# Side-chain swaps in a minibinder against Glycomyces YjbR

The target was the YjbR protein from Glycomyces.

Target sequence: MGEVAAIADRIRNLIRSHPSFSEETPVEGAWVAATSAWSVNEHMAVMAREDGGLMVLVAKVDHAGFGAESGAHPIPMSARGFGGWIHVDAHGLASDGALAKWVQRGIDFAQTLPRIDDF

Starting binder sequence: MKKAKDLTRKDLSNIHAAVASKLWDVMKENGVPKKVTIYVIYDGERYRADIENGLVTIYDSDGEIAYDDN

Predicted complex (target, then binder):
């Protein structure tokens, strides 16, 4: 309950130095439990879930390796996409260092993607 | 309200993320499904995601394909 707000506040503090990082309006029906979400260059990168877990979009080459880390679970739905989602359990985000690591991974990947209005 | 032909890349990124979040809810309760159908609502429109062996097809409410891994 309060832990979801704390995770989102912790993420907001982390991203103060990333001006391309923007908070998104939750998508109805998709944010199962009042999640907060953030994008970089209009690409969704990080979602905080109400249960304290985090969804992070990472490069295809990193999906299996990062997803095998303790407390992380790869989401099997990105067969030909440029990246894949990983769920990180709340206990894997307890330290500020662990949270910062996962958020930075999402930022790093999203920054490699073309901006939507660039062509 | 957007139909498949009117969706931007940003819209698709948001819908894809929403589907991933719901797939996690399914997985944690039931394990990794071989085949599953997931519904999400985005900007007032309902989308159906059919996921089989990790491949995603997303349809708008009229049945038109909005995204297709195949």
């Amino acid at each position: 309950m309060g832990e979801v707000a704390a995770i989102a506040d912790r993420i907001r503090n982390l991203i103060r130095s990333h001006p391309s990082f923007s908070e998104e309006t939750p998508v109805e029906g998709a944010w199962v439990a009042a999640t907060s979400a953030w994008s970089v260059n209009e690409h969704m990168a990080v979602m905080a879930r109400e249960d304290g877990g985090l969804m992070v979009l990472v490069a295809k080459v990193d999906h299996a390796g990062f997803g095998a880390e303790s407390g992380a679970h790869p989401i099997p739905m990105s067969a030909r996409g440029f990246g894949g989602w990983i769920h990180v359990d709340a206990h894997g985000l307890a330290s500020d260092g662990a949270l910062a690591k996962w958020v930075q991974r999402g930022i790093d990947f999203a920054q490699t993607l073309p901006r939507i209005d660039d062509f | 309200m957007k139909k498949a032909k009117d969706l931007t890349r940003k819209d698709l990124s948001n819908i894809h993320a929403a589907v991933a979040s719901k797939l996690w809810d399914v997985m944690k309760e039931n394990g990794v499904p071989k085949k599953v159908t997931i519904y999400v609502i985005y900007d007032g429109e309902r989308y159906r995601a059919d996921i089989e062996n990790g491949l995603v097809t997303i349809y708008d409410s009229d049945g038109e394909i909005a995204y297709d891994d195949n």

All structures and binding effects described here were computed, and none was measured.

## Trial 1. Position 25

Swapping aspartate 25 to phenylalanine, in the binder's first helix, left predicted affinity about level with the starting design, the initial reference. Asp25 had formed a salt bridge with target Arg49, which the ring only grazed. That bridge therefore appeared dispensable, but the reference kept it.

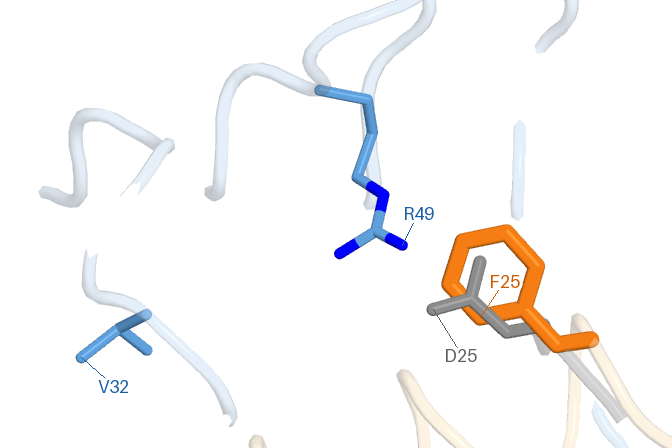
Aspartate 25 to phenylalanine beside target Val32 and Arg49, with the old side chain gray, the new one orange and target residues blue. Here and below, any dashes link polar atoms that lie close in one sampled model; only those that persist from model to model count as bonds in the text.

## Trial 2. Positions 10, 20, 25 and 28

Four first-helix swaps, lysine 10 to methionine, alanine 20 to glycine, aspartate 25 to glutamate and lysine 28 to leucine, gave a predicted loss and were dropped. Met10 and Leu28 gave up salt bridges to target Glu24 and Asp51, respectively, while Glu25 preserved the one to Arg49. Gly20 lost alanine's packing against target Met77 and Trp85. Glycine also tends to destabilize helices, though no single swap could be blamed.

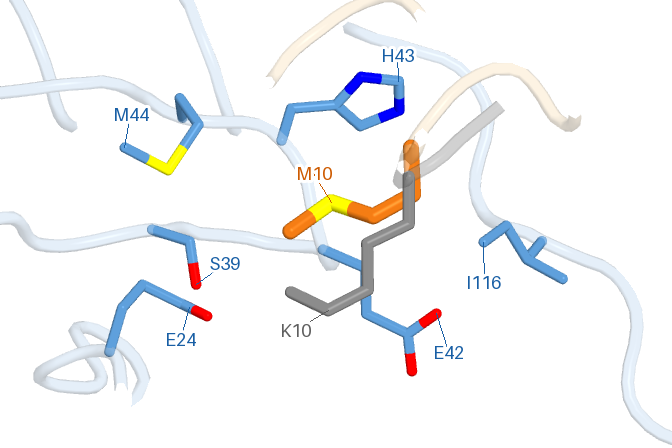
Lysine 10 to methionine, with target Glu24, Ser39, Glu42 and His43.

## Trial 3. Position 16

Predicted affinity rose with histidine 16 to leucine, in the first helix, and this design became the reference. His16 had touched target Met77 and hydrogen-bonded to Trp85. Leucine gave up the bond but contacted Met77, Ala79 and Phe82, suggesting that this greasy patch preferred a nonpolar partner. Binder Asp69 also gained hydrogen bonds to the target backbone at Ala79 and Arg80.

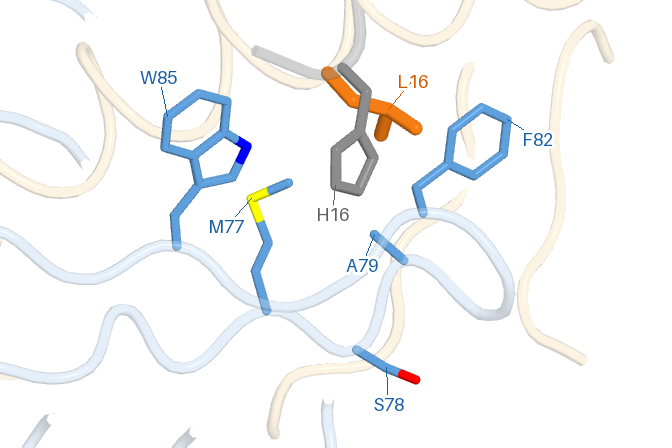
Histidine 16 to leucine, with target Met77, Ala79, Phe82 and Trp85.

## Trial 4. Position 54

Glycine 54 to alanine, in a binder loop, made no appreciable predicted difference and was not kept. The backbone hydrogen bond to target Ser78 survived. Alanine added contact with target Pro76, perhaps offset by binder Ile51 losing contact with target Met77.

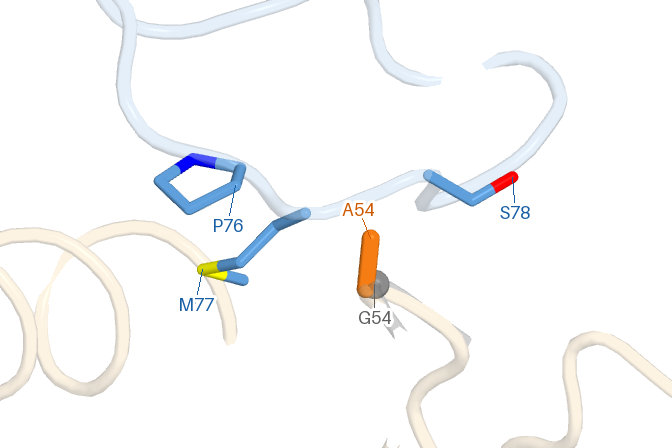
Glycine 54 to alanine, with target Pro76, Met77 and Ser78.

## Trial 5. Positions 13, 21, 45 and 54

Together, serine 13 to glutamine, serine 21 to tyrosine, glutamate 45 to glutamine and glycine 54 to threonine produced a predicted gain, and all entered the reference. In the first helix, Ser13 had touched only target Phe82, whereas the longer Gln13 also hydrogen-bonded to His43 and the Met44 backbone. Tyr21 traded serine's side-chain hydrogen bond to target Arg49 for packing against Met47, Arg49 and Met55. In the loop, Thr54 added hydrogen bonding to target Ser78 and contact with Pro76 and Met77. Position 45, in the second strand, made no lasting contact in either form. The larger side chains plausibly filled unused space, but their contributions were not separated.

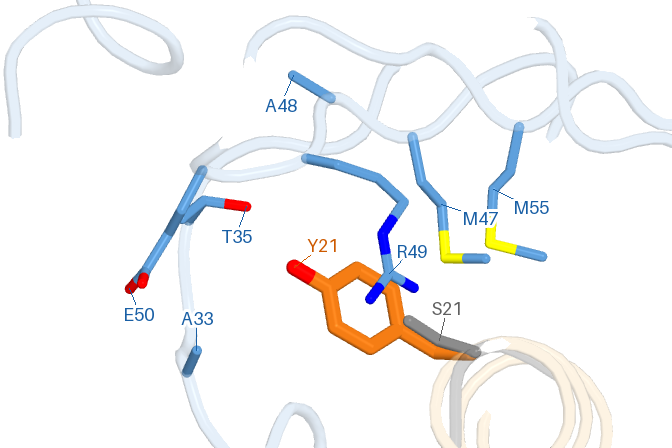
Serine 21 to tyrosine, with target Met47, Arg49 and Met55.

## Trial 6. Position 23

With leucine 23 to methionine, in the first helix, predicted affinity held steady, and the reference stood. Methionine retained leucine's contacts with target Ile75 and Pro76 but not Met77, which binder Ile51 now touched. Either nonpolar side chain seemed adequate.

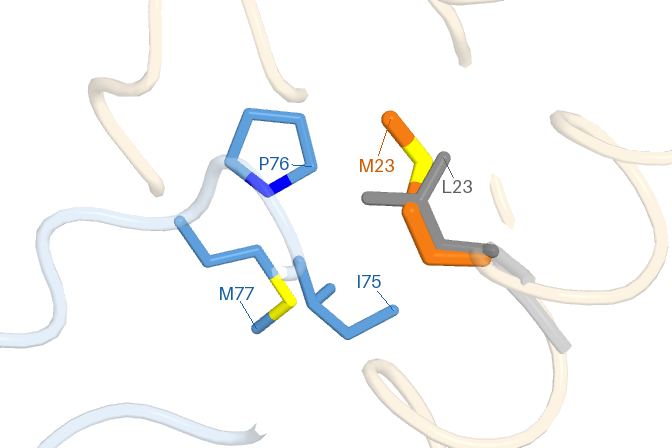
Leucine 23 to methionine, with target Ile75, Pro76 and Met77.

## Trial 7. Positions 9, 16, 32 and 67

Arginine 9 to tryptophan, leucine 16 to tryptophan, valine 32 to glutamate and tyrosine 67 to glutamate lowered predicted affinity and were discarded. In the first helix, Trp9 lost arginine's hydrogen bond to the target Gly81 backbone and its contact with Phe119, while Trp16 touched Met77 and Arg80 in place of Ala79. Loop residue Glu32 still met target Pro76. In the fourth strand, Glu67 formed a salt bridge with target Arg80 but surrendered tyrosine's packing on Ala79 and Phe82. Disrupted packing around Phe82 may have outweighed the new charge pair.

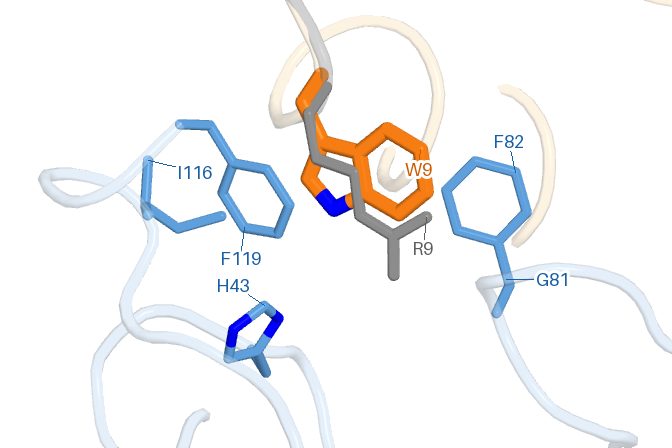
Arginine 9 to tryptophan, with target Gly81, Phe82, Ile116 and Phe119.

## Trial 8. Positions 16, 17, 28 and 67

A large predicted loss followed leucine 16 to histidine, alanine 17 to threonine, lysine 28 to arginine and tyrosine 67 to lysine, so none was retained. His16 still met target Ala79 and Phe82 but reversed the favorable swap of trial 3. Its neighbor Thr17 lost contact with target Trp31 and Met44, and Lys67 held none of tyrosine's contacts. Arg28 gained a salt bridge to target Asp51 but remained near the like-charged Arg49. Placing polar groups against several nonpolar surfaces at once probably contributed to the loss.

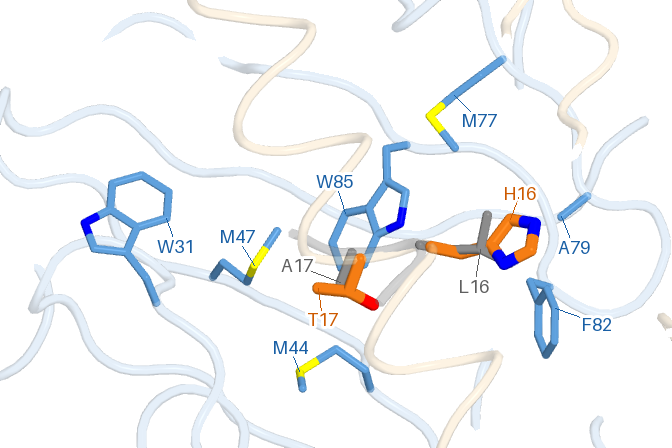
Alanine 17 to threonine and leucine 16 to histidine, with target Trp31, Met44, Met47, Phe82 and Trp85.

## Trial 9. Positions 18, 20, 21 and 22

Predicted affinity was much lower with alanine 18 to glutamate, alanine 20 to leucine, tyrosine 21 to aspartate and lysine 22 to glutamate, and these first-helix swaps were set aside. Glu18 lost contact with target Trp31. Asp21 paired with target Arg49 but abandoned Met47 and Met55, while position 22 stayed free of the target. Leu20 reached more target residues than alanine had, yet binder Ala17 lost contact with target Trp85. Crowding, or added negative charge beside nonpolar surface, could have been responsible.

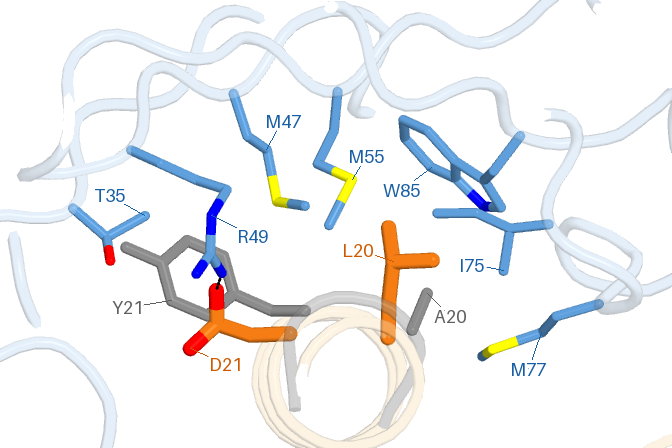
Alanine 20 to leucine and tyrosine 21 to aspartate, with target Met47, Arg49, Met55 and Trp85.

## Trial 10. Position 17

On its own, alanine 17 to valine brought a predicted loss, leaving the reference in place. Ala17 had nestled among target Trp31, Met44, Met47 and Trp85, and valine lost the Trp31 contact, as threonine had. The site seemed to fit a methyl group better than a branched side chain, which also suits a helix less well.

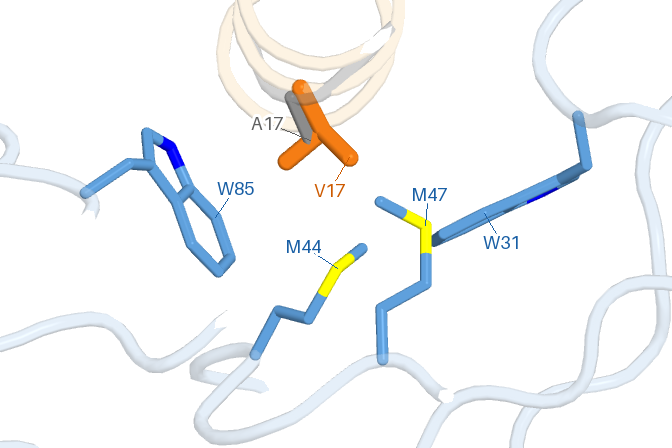
Alanine 17 to valine, with target Trp31, Met44, Met47 and Trp85.

## Trial 11. Position 41

Isoleucine 41 to tyrosine, in the first strand, was predicted to be neutral and was not adopted. Ile41 had rested against target Gly29 and shared a backbone hydrogen bond with Ala30. Tyrosine only brushed this loop, suggesting that those contacts contributed little.

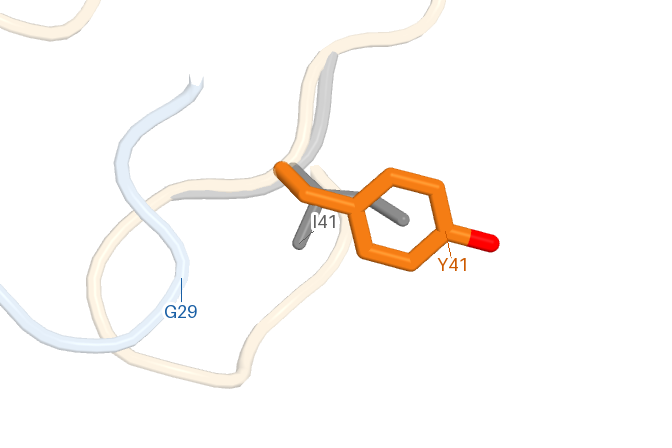
Isoleucine 41 to tyrosine, with target Gly29.

## Trial 12. Position 14

Predicted affinity scarcely moved with asparagine 14 to proline, and the reference was unchanged. Both residues made only glancing contact with the target. Binder Lys10 lost its salt bridge to target Glu24, while binder Tyr21 gained contact with target Trp31. The contacts did not explain why the helix tolerated proline.

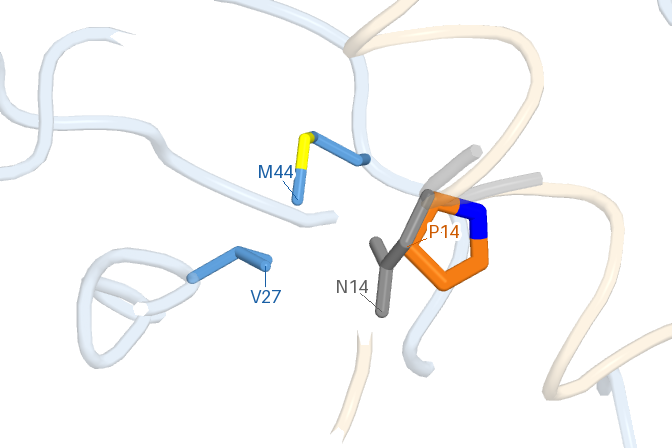
Asparagine 14 to proline, with target Val27 and Met44.

## Trial 13. Positions 13, 17, 19 and 32

Glutamine 13 to phenylalanine, alanine 17 to proline, valine 19 to isoleucine and valine 32 to lysine reduced predicted affinity and were not carried forward. Phe13 reached target Leu113 and Ile116 but could not supply glutamine's hydrogen bonds to His43 and Met44. Pro17 lost contact with target Trp31 and may have strained the helix. Ile19 and Lys32 preserved contacts with target Met77 and Pro76, respectively, making the first two swaps the likelier causes.

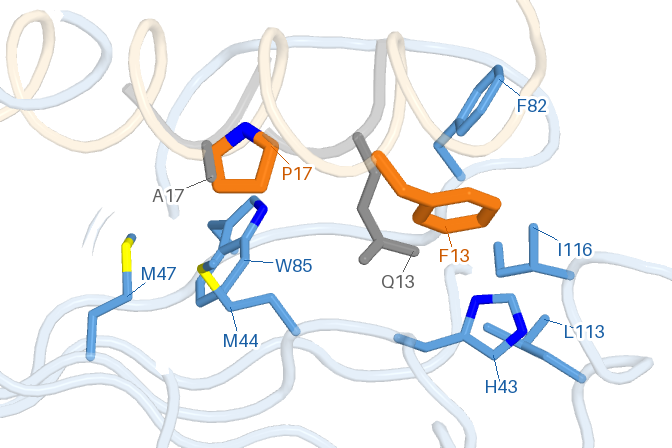
Glutamine 13 to phenylalanine and alanine 17 to proline, with target His43, Met44, Phe82, Trp85 and Ile116.

## Trial 14. Position 24

Tryptophan 24 to alanine, in the first helix, left predicted affinity essentially the same, and the reference kept tryptophan. Its ring had contacted target Arg49, His73, Ile75 and His87, hydrogen-bonding to the last. Alanine touched only Met55 and His87, while binder Lys28 also came against target His87. The contacts gave no clear reason why removing so large a side chain cost so little.

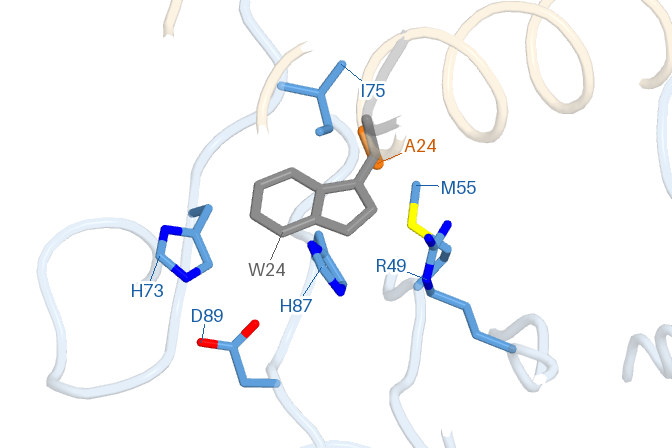
Tryptophan 24 to alanine, with target Arg49, Met55, His73, Ile75 and His87.

## Trial 15. Positions 30, 36, 41 and 46

No clear predicted gain or loss came from asparagine 30 to lysine, valine 36 to threonine, isoleucine 41 to glutamate and arginine 46 to glutamate, and none was kept. Positions 30 (first helix), 36 (first strand) and 46 (second strand) had no stable target contact before or after. Glu41 lost isoleucine's hold on target Gly29 and Ala30, again suggesting a permissive site.

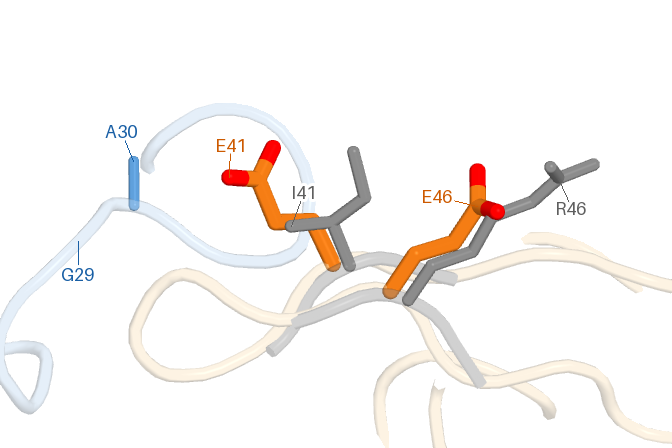
Isoleucine 41 to glutamate and arginine 46 to glutamate, with target Gly29 and Ala30.

## Trial 16. Position 12

Leucine 12 to phenylalanine, in the first helix, gave similar predicted affinity and did not replace the reference. Both side chains lay against target Phe82, so an aromatic ring offered no evident advantage.

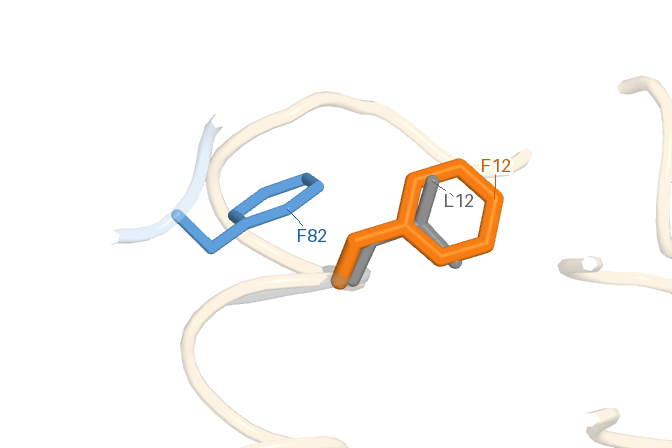
Leucine 12 to phenylalanine, with target Phe82.

## The final design and the target's preferences

The best design came from trial 5, with far higher predicted affinity than the start and a confidently modelled interface. It combined Leu16 with Gln13, Tyr21, Gln45 and Thr54.

Final binder sequence: MKKAKDLTRKDLQNILAAVAYKLWDVMKENGVPKKVTIYVIYDGQRYRADIENTLVTIYDSDGEIAYDDN

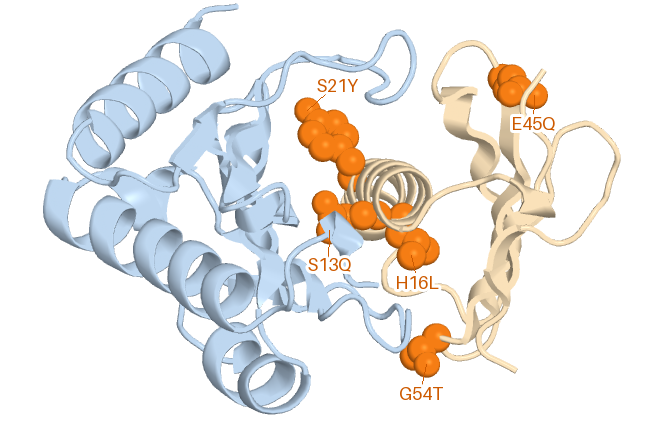
The final complex, with the target pale blue, the binder pale orange and side chains that differ from the start as orange spheres.

The predictions favored a first helix that matched side-chain size to the target's nonpolar surface. The firmest evidence, from single swaps, was for leucine at binder position 16, near target Ala79 and Phe82, and alanine at 17, among target Trp31, Met44, Met47 and Trp85. Grouped swaps supported a hydrogen-bonding glutamine at 13, tyrosine at 21 against the target's methionines, and threonine at 54 beside target Ser78. They also supported keeping the binder's Arg9 and Tyr67 near target Phe82, and its small Ala18 and Ala20.

Binder positions 12, 14, 23, 24, 25 and 41 each tolerated a single swap without predicted gain. The predictions argued against enlarging position 17 and, less directly, against trading tyrosine packing at 21 or 67 for charge, even where a salt bridge formed.